# Varying a minibinder against a bacterial YbaK domain protein

The target was a bacterial YbaK/aminoacyl-tRNA synthetase-associated domain-containing protein: MVAMLEVVTMKEIDAIFAVTDALGIHREKLVIPLGPATPGRVRRLPSGKLEITVDAARPIEEWVRELPGLITAAGGG

The starting design was a 71-residue minibinder: SKEEKKAEVKSFVDDLVNGNVSLQAGPEARIALEKIKSAKKAYKELFGENPEIEKVLDAYIELFEKYIAQQ

Backbone model:
Amino acid sequence: MVAMLEVVTMKEIDAIFAVTDALGIHREKLVIPLGPATPGRVRRLPSGKLEITVDAARPIEEWVRELPGLITAAGGG
Amino acid sequence: SKEEKKAEVKSFVDDLVNGNVSLQAGPEARIALEKIKSAKKAYKELFGENPEIEKVLDAYIELFEKYIAQQ
């Protein structure tokens, strides 16, 4: 049974920032939609900012392990 | 007008309920927080008490306040 995340909280945001800080990506370059998705995703916006959409179906602790790869695939920060 | 204000408030609250809102650094976060607080008050005045809507708006207010405090 998988508990679906309905709205992003500070738990998810803190986990994302731990990853992006480690990669040297400034928080001002990020856009985090508060409606999660299945699957989660990363894409580069026309503005040049990085949009990080949290996975709704997976524990954040698991999903953030994939986040660096998703960021690289979107063109890296 | 009153009808325009009701439509604007409802549209914004509907976006929040649907998660069509994003967190960004800088002044945008404080602007969004103030807008959400204002919408909570306006929604109650224009549409009456709605515990489910208030719960969602309070959750967003808490989120934005915590985020701003970390900046």
């Amino acid at each position: 049974m998988v508990a679906m995340l309905e709205v992003v909280t500070m738990k998810e945001i803190d986990a994302i920032f731990a990853v992006t800080d480690a990669l040297g990506i400034h928080r001002e370059k990020l856009v985090i939609p508060l409606g999660p998705a299945t699957p989660g995703r990363v894409r580069r916006l026309p503005s040049g900012k990085l949009e990080i959409t949290v996975d709704a179906a997976r524990p954040i602790e698991e999903w953030v392990r994939e986040l660096p790869g998703l960021i690289t695939a979107a063109g890296g920060g | 007008s009153k009808e325009e204000k009701k439509a604007e408030v409802k549209s914004f609250v509907d976006d929040l309920v649907n998660g069509n809102v994003s967190l960004q650094a800088g002044p945008e976060a404080r602007i969004a927080l103030e807008k959400i607080k204002s919408a909570k008050k306006a929604y109650k005045e224009l549409f009456g008490e709605n515990p489910e809507i208030e719960k969602v708006l309070d959750a967003y207010i808490e989120l934005f306040e915590k985020y701003i405090a970390q900046q």

The site had two parts. A binder loop ran along target residues 31–35, with Gly19, Val21 and Leu23 making backbone hydrogen bonds to target Gly35, Leu34 and Ile32. The binder's third helix covered a hydrophobic patch including target Val7, Met10, Phe17 and Leu34, bordered by Asp14. All complexes here were modelled, and all binding outcomes were predicted rather than measured.

## The loop and its neighbouring helix

The outcome of Leu23→Val and Tyr67→Val was a predicted loss of binding. In the loop, Val23 kept the backbone bond and the contact with target Ile13, adding target Leu34. On helix 3, Val67 still touched target Met10 but no longer reached Phe17. Losing the aromatic ring may have been the cost, though neither change was tested alone.

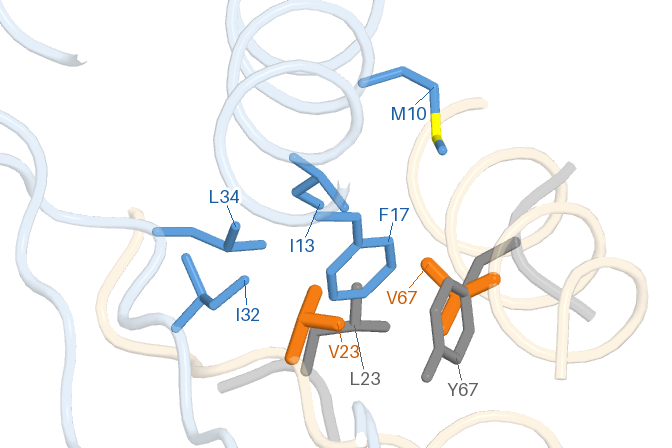
Leu23→Val and Tyr67→Val, with old side chains in gray, new ones in orange, and target Met10, Ile13, Phe17, Ile32 and Leu34 in blue. In every panel, a dashed line is a polar contact in that particular model; the text follows the consensus of the predictions, so the two can differ.

The short version for Glu4→Ser, Leu23→Phe and Ala25→Phe: likely much worse binding. No reliable complex emerged. Binder Glu4, on helix 1, had made no steady contact, whereas Leu23 and Ala25 had rested against target Ile13 and Glu28, where two rings may have been too bulky.

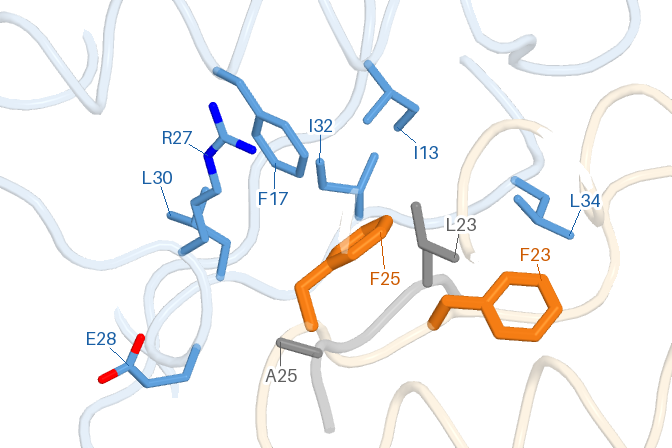
Leu23→Phe and Ala25→Phe near target Ile13, Phe17, Glu28 and Ile32.

With Leu23→Pro and Gln24→Asn, the binder was expected to bind far less tightly, and its placement became uncertain. Proline lacks an amide hydrogen, which could have disrupted backbone pairing with target Ile32. The shorter asparagine might also have missed target Lys49, the hydrogen-bond partner of Gln24.

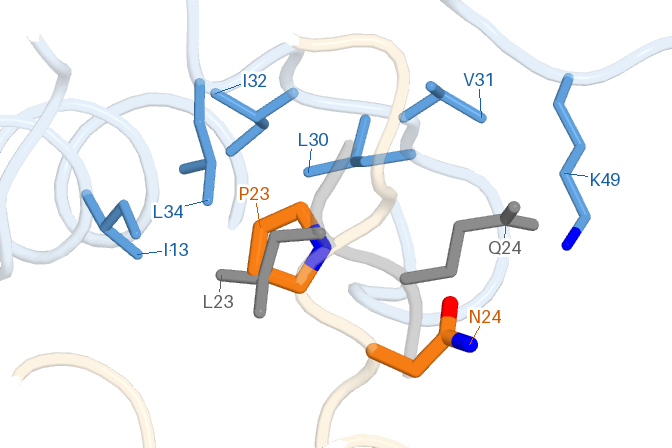
Leu23→Pro and Gln24→Asn beside target Ile13, Val31, Ile32 and Lys49.

Swapping in Ser22→Trp and Leu63→Ser gave a much weaker predicted binder, with no dependable binding mode. Ser22 had only grazed target residues 31–34, while Leu63 had lain against target Thr9, Met10 and Leu34. Serine would offer that patch little hydrophobic surface, although the large tryptophan may also have interfered.

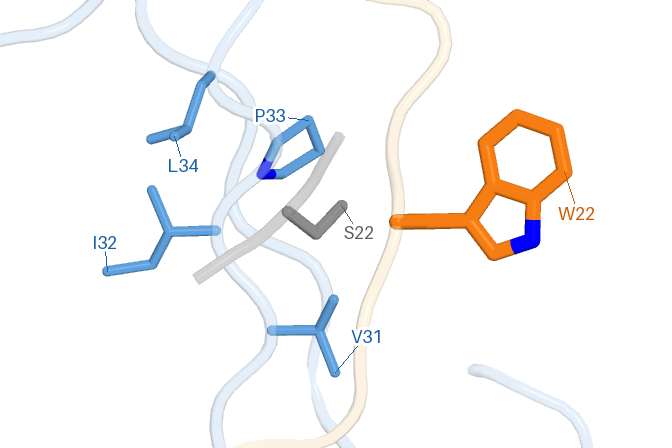
Ser22→Trp, laid onto the earlier design's pose, with target Val31, Ile32, Pro33 and Leu34.

The outcome of Gln24→Tyr and Lys66→Leu was a loss of modelled binding. Tyr24 stayed against target Val31 but gave up the hydrogen bond to Lys49, while Leu66 met target Met10 as the lysine had. The missing polar link was a plausible cause.

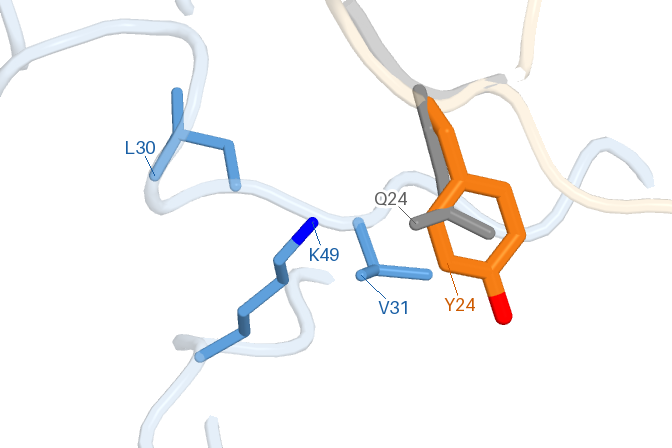
Gln24→Tyr with target Leu30, Val31 and Lys49.

For Gln24→Thr, Phe64→Ile and Tyr67→Met, the short version was likely far worse binding. The variant could not be placed reliably. The original residues had engaged target Val31 and Lys49 from the loop, and target Leu34, Met10 and Phe17 from the helix. Shortening the glutamine and removing two rings may have loosened both regions.

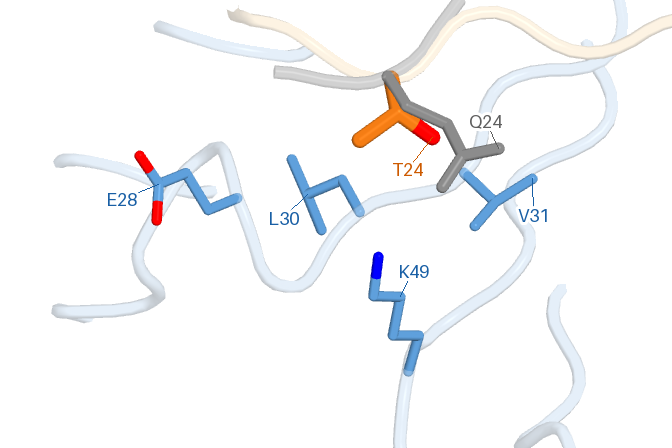
Gln24→Thr near target Glu28, Leu30, Val31 and Lys49.

## Helix 3 over target Met10 and Asp14

With Leu63→Glu, Phe64→Met and Gln70→Glu, binding was expected to be much weaker, and no convincing complex formed. Glu63 would bring a charge to hydrophobic target Met10 and Leu34, and Met64 would remove a ring from that same leucine. Glu70 could repel target Asp14, to which the glutamine had hydrogen-bonded.

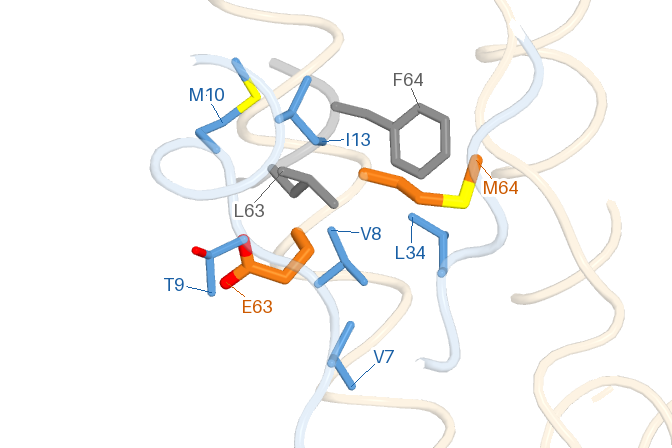
Leu63→Glu and Phe64→Met with target Thr9, Met10, Ile13 and Leu34.

Putting in Leu63→Met and Gln70→Arg left a weaker binder in the model. Met63 retained the leucine's partners, and Arg70 lay against target Met10 and formed a salt bridge with Asp14. These favorable-looking contacts did not explain the decline.

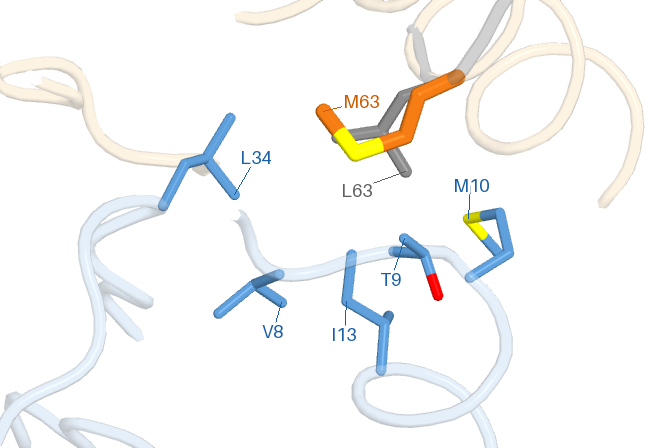
Leu63→Met among target Val8, Thr9, Met10, Ile13 and Leu34.

## The loop along target Val31 and Pro33, and the flanking helices

The outcome of Lys2→Leu, Lys5→Glu and Ser22→Arg was a predicted gain in binding. Binder positions 2 and 5, on helix 1, made no steady target contact before or after. Arg22 settled against target Val31 and Pro33, which serine had only brushed, and binder Leu23 added target Leu34. That packing may have helped, but so might the helix changes. All three were carried forward in the current lead.

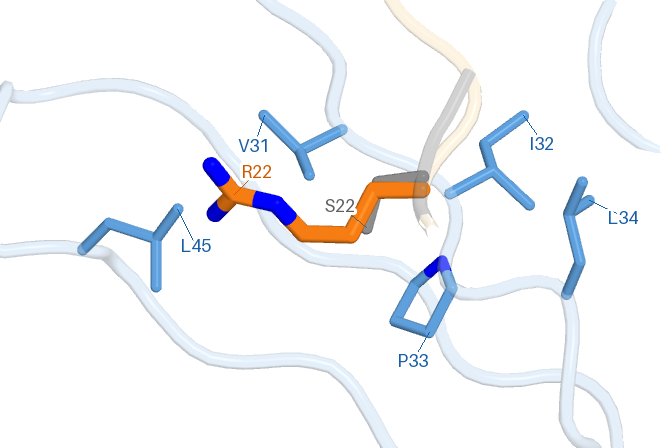
Ser22→Arg beside target Val31, Pro33 and Leu45.

The short version for Ala25→Thr and Glu52→Asp: likely much worse binding than the current lead. Thr25 traded packing against target Glu28 for Phe17 and Arg27, and hydrogen-bonded to the target backbone at Arg27 and Glu28. Binder Arg22 gained a salt bridge to target Glu51 but approached the like-charged Arg43. On helix 3, Asp52 lost a faint contact with the target's N-terminus and Val56 left target Met4, so the new bonds may have come at the expense of fit elsewhere.

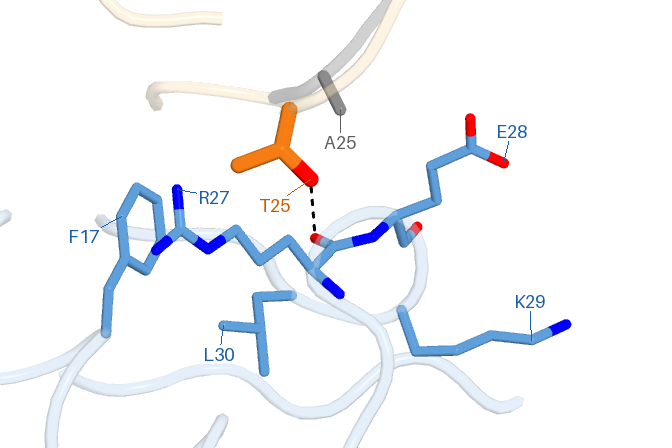
Ala25→Thr with target Phe17, Arg27 and Glu28.

With Asn18→Phe and Ala59→Leu, the binder was expected to hold far less tightly. Position 18 on helix 1 still only skimmed target Leu5, and position 59 on helix 3 had no steady contact either way. Binder Gln70 lost its hydrogen bond to target Asp14, but nothing at the changed positions accounted for so large a drop.

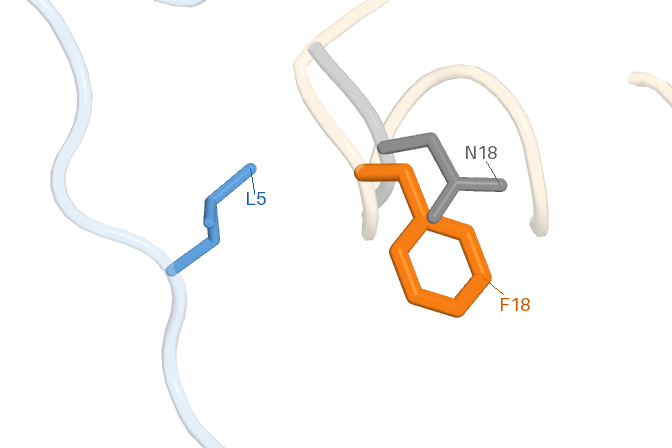
Asn18→Phe near target Leu5.

Swapping in Arg22→Glu, Leu63→Ile and Gln70→Glu produced a far weaker predicted binder. Glu22 kept its packing but sat near target Glu51, and Glu70 faced target Asp14 without the former hydrogen bond. Ile63 kept only target Thr9, losing Met10 and Leu34, and binder Val56 left target Met4. Charge repulsion and poorer packing probably both contributed.

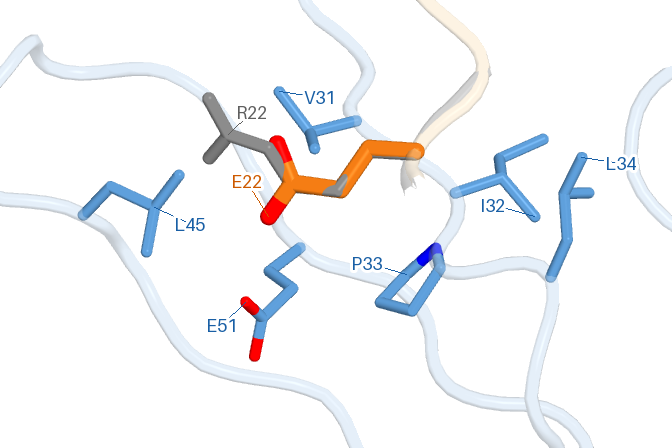
Arg22→Glu with target Val31, Pro33 and Glu51.

The outcome of Leu16→Asn, Gly19→Asn and Tyr67→Trp was a large computed loss of binding. Asn16 lost a light touch on target Leu5, Asn19 lost the backbone bond to target Gly35, and Trp67 stayed on target Phe17. The binder shifted: its Asn18 met target Gly35, its Leu23 and Leu63 left target Leu34, and its Val56 left target Met4. Glycine may have allowed a loop shape that suited asparagine less well.

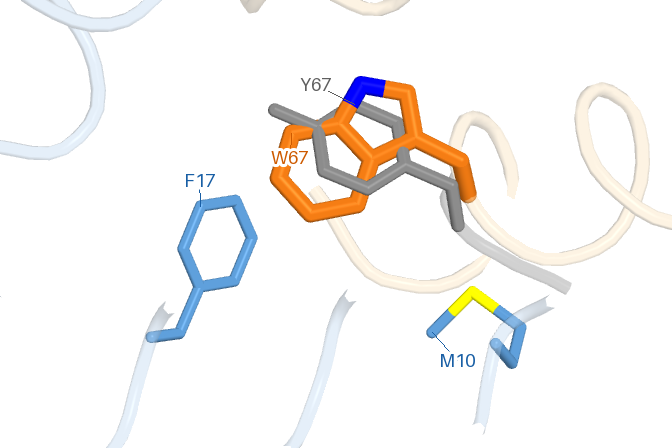
Tyr67→Trp beside target Met10 and Phe17.

In short, Val21→Ser and Arg22→Leu likely meant much worse binding. Leu22 covered target Val31 and Pro33 as arginine had. Ser21 kept the backbone bond to target Leu34 but lost the packing against it, and binder Tyr60 lost target Val7. A small polar residue at 21 may have supported this hydrophobic junction poorly.

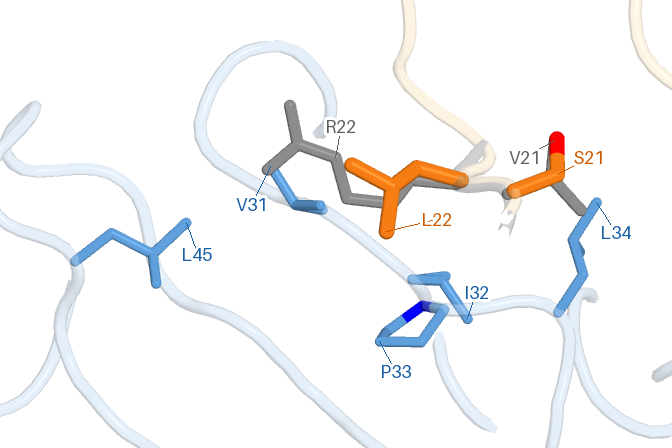
Val21→Ser and Arg22→Leu along target Val31, Pro33 and Leu34.

With Ala59→Leu and Tyr67→Ile, the binder was expected to bind less tightly. Leu59 again found no steady partner, and Ile67 exchanged target Phe17 for Met10 and Ile13. Binder Ala25 gained target Arg27, while binder Val56 lost target Met4. As with valine at 67, the result suggested that reaching target Phe17 mattered.

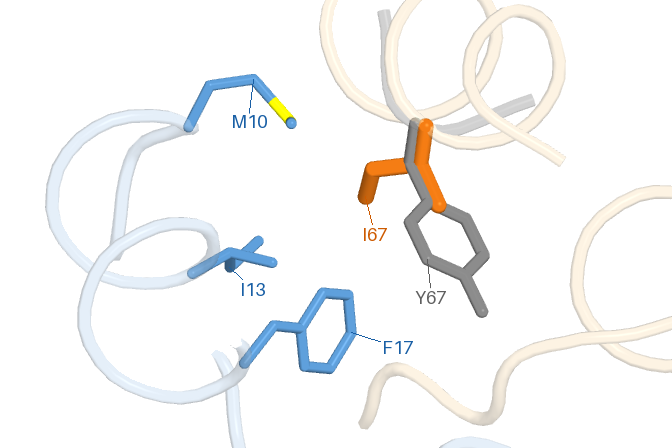
Tyr67→Ile with target Met10, Ile13 and Phe17.

## Around target Leu34 and the N-terminal segment

Swapping in Arg22→Ser and Phe64→Tyr made a much stronger predicted binder. Ser22 returned to glancing contact with target residues 31–34, and Tyr64 lay against target Leu34 as phenylalanine had. Binder Tyr60 gained target Leu5, while binder Gly19 lost its bond to target Gly35. Tyrosine preserved the ring and added a hydroxyl, but the contacts did not explain the size of the gain. This variant became the current lead, retaining binder Leu2 and Glu5.

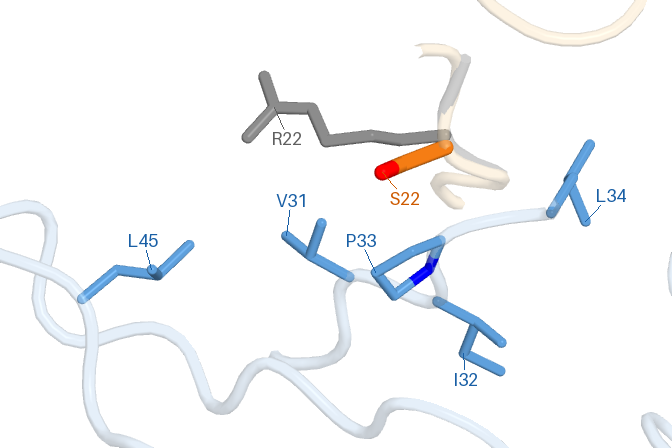
Arg22→Ser beside target Val31, Ile32, Pro33 and Leu34.

The outcome of Asn18→Gln and Val21→Phe was a gain in predicted binding, and both joined the current lead. Position 18 had no steady contact before or after. Phe21 kept the backbone bond to target Leu34 without the valine's side-chain packing, leaving the improvement unexplained. That packing alone was therefore an unlikely explanation for the earlier serine result.

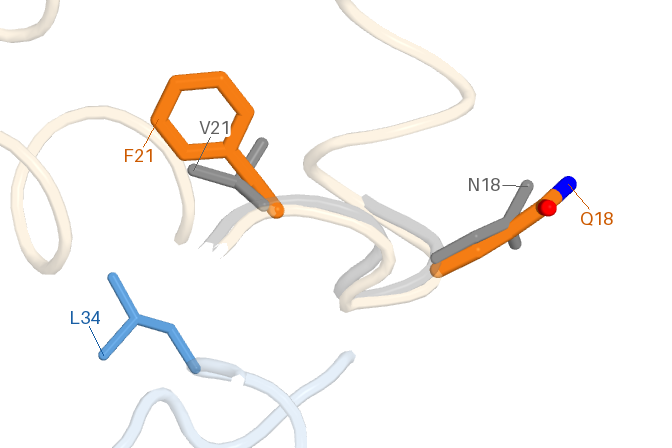
Val21→Phe and Asn18→Gln with target Leu34.

The short version for Leu16→Ala and Tyr64→Ser: likely far worse binding, with no trustworthy complex. Leu16 had only brushed target Leu5, whereas Tyr64 had covered target Leu34. Shrinking both may have uncovered that leucine and weakened the binder's own core.

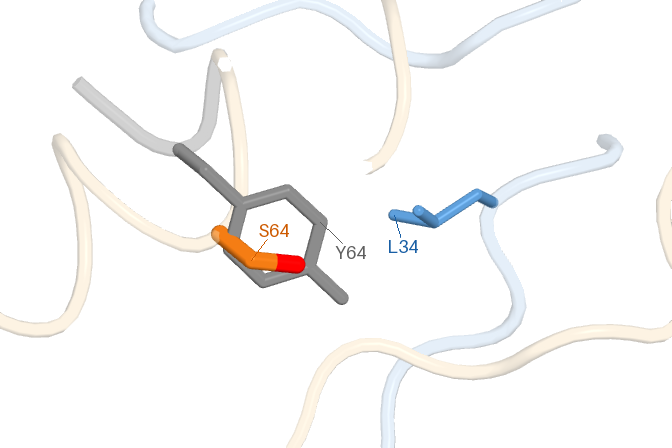
Tyr64→Ser next to target Leu34.

With Glu52→Lys and Tyr60→Ile, binding was expected to be weaker. Position 52 moved from target Met4 to Val2, and Ile60 kept target Val7 and Leu34 but lost Leu5. Binder Phe21 gained target Leu34 as binder Leu23 and Leu63 lost it, with Leu63 picking up target Ile13. Binder Ala59 also left target Val7. The smaller side chain at 60 may have unsettled this shared packing.

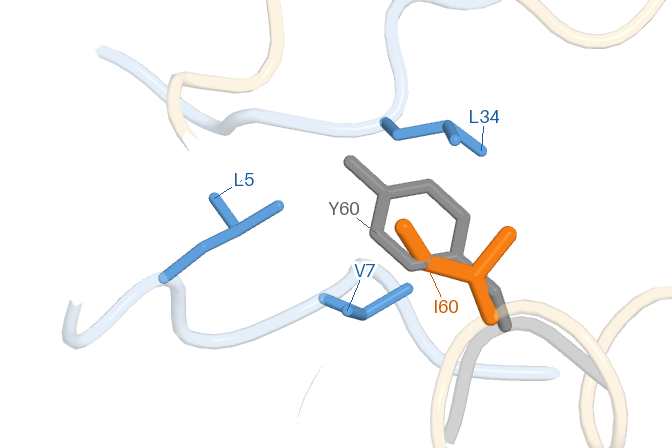
Tyr60→Ile with target Leu5, Val7 and Leu34.

## The whole interface

The best design carried Lys2→Leu, Lys5→Glu, Asn18→Gln, Val21→Phe and Phe64→Tyr: SLEEEKAEVKSFVDDLVQGNFSLQAGPEARIALEKIKSAKKAYKELFGENPEIEKVLDAYIELYEKYIAQQ

It was predicted to bind far better than the start. Its interface was modelled with confidence and again included the bond from Gly19 to target Gly35.

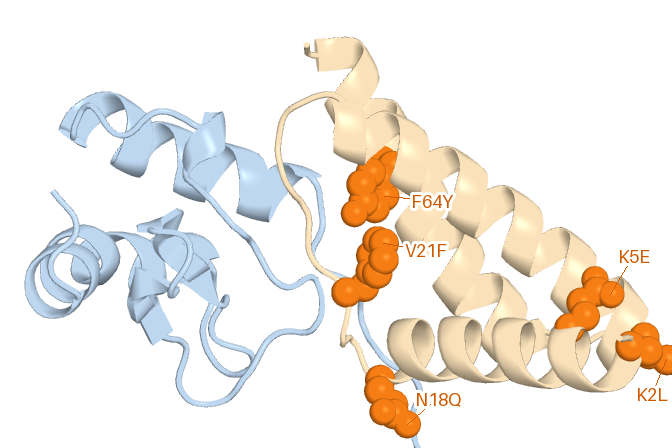
The final complex, with the target in pale blue, the binder in pale orange and side chains that differ from the start as orange spheres.

The predictions favored a loop that paired its backbone with target Gly35, Leu34 and Ile32, using glycine at 19, a hydrophobic residue at 21 and leucine at 23. Beside these, they favored glutamine at 24 for target Lys49 and a small alanine at 25. On helix 3, they favored aromatic rings at 60 and 64 around target Leu34, leucine at 63 against target Met10, tyrosine at 67 reaching target Phe17, and neutral glutamine at 70 for target Asp14.

Because every variant combined changes, these preferences remained inferences. Predicted binding fell in variants that put acids near target Asp14 or Glu51, proline or a bulky ring at binder position 23, serine at 21, 63 or 64, or non-aromatic residues in place of the rings on helix 3.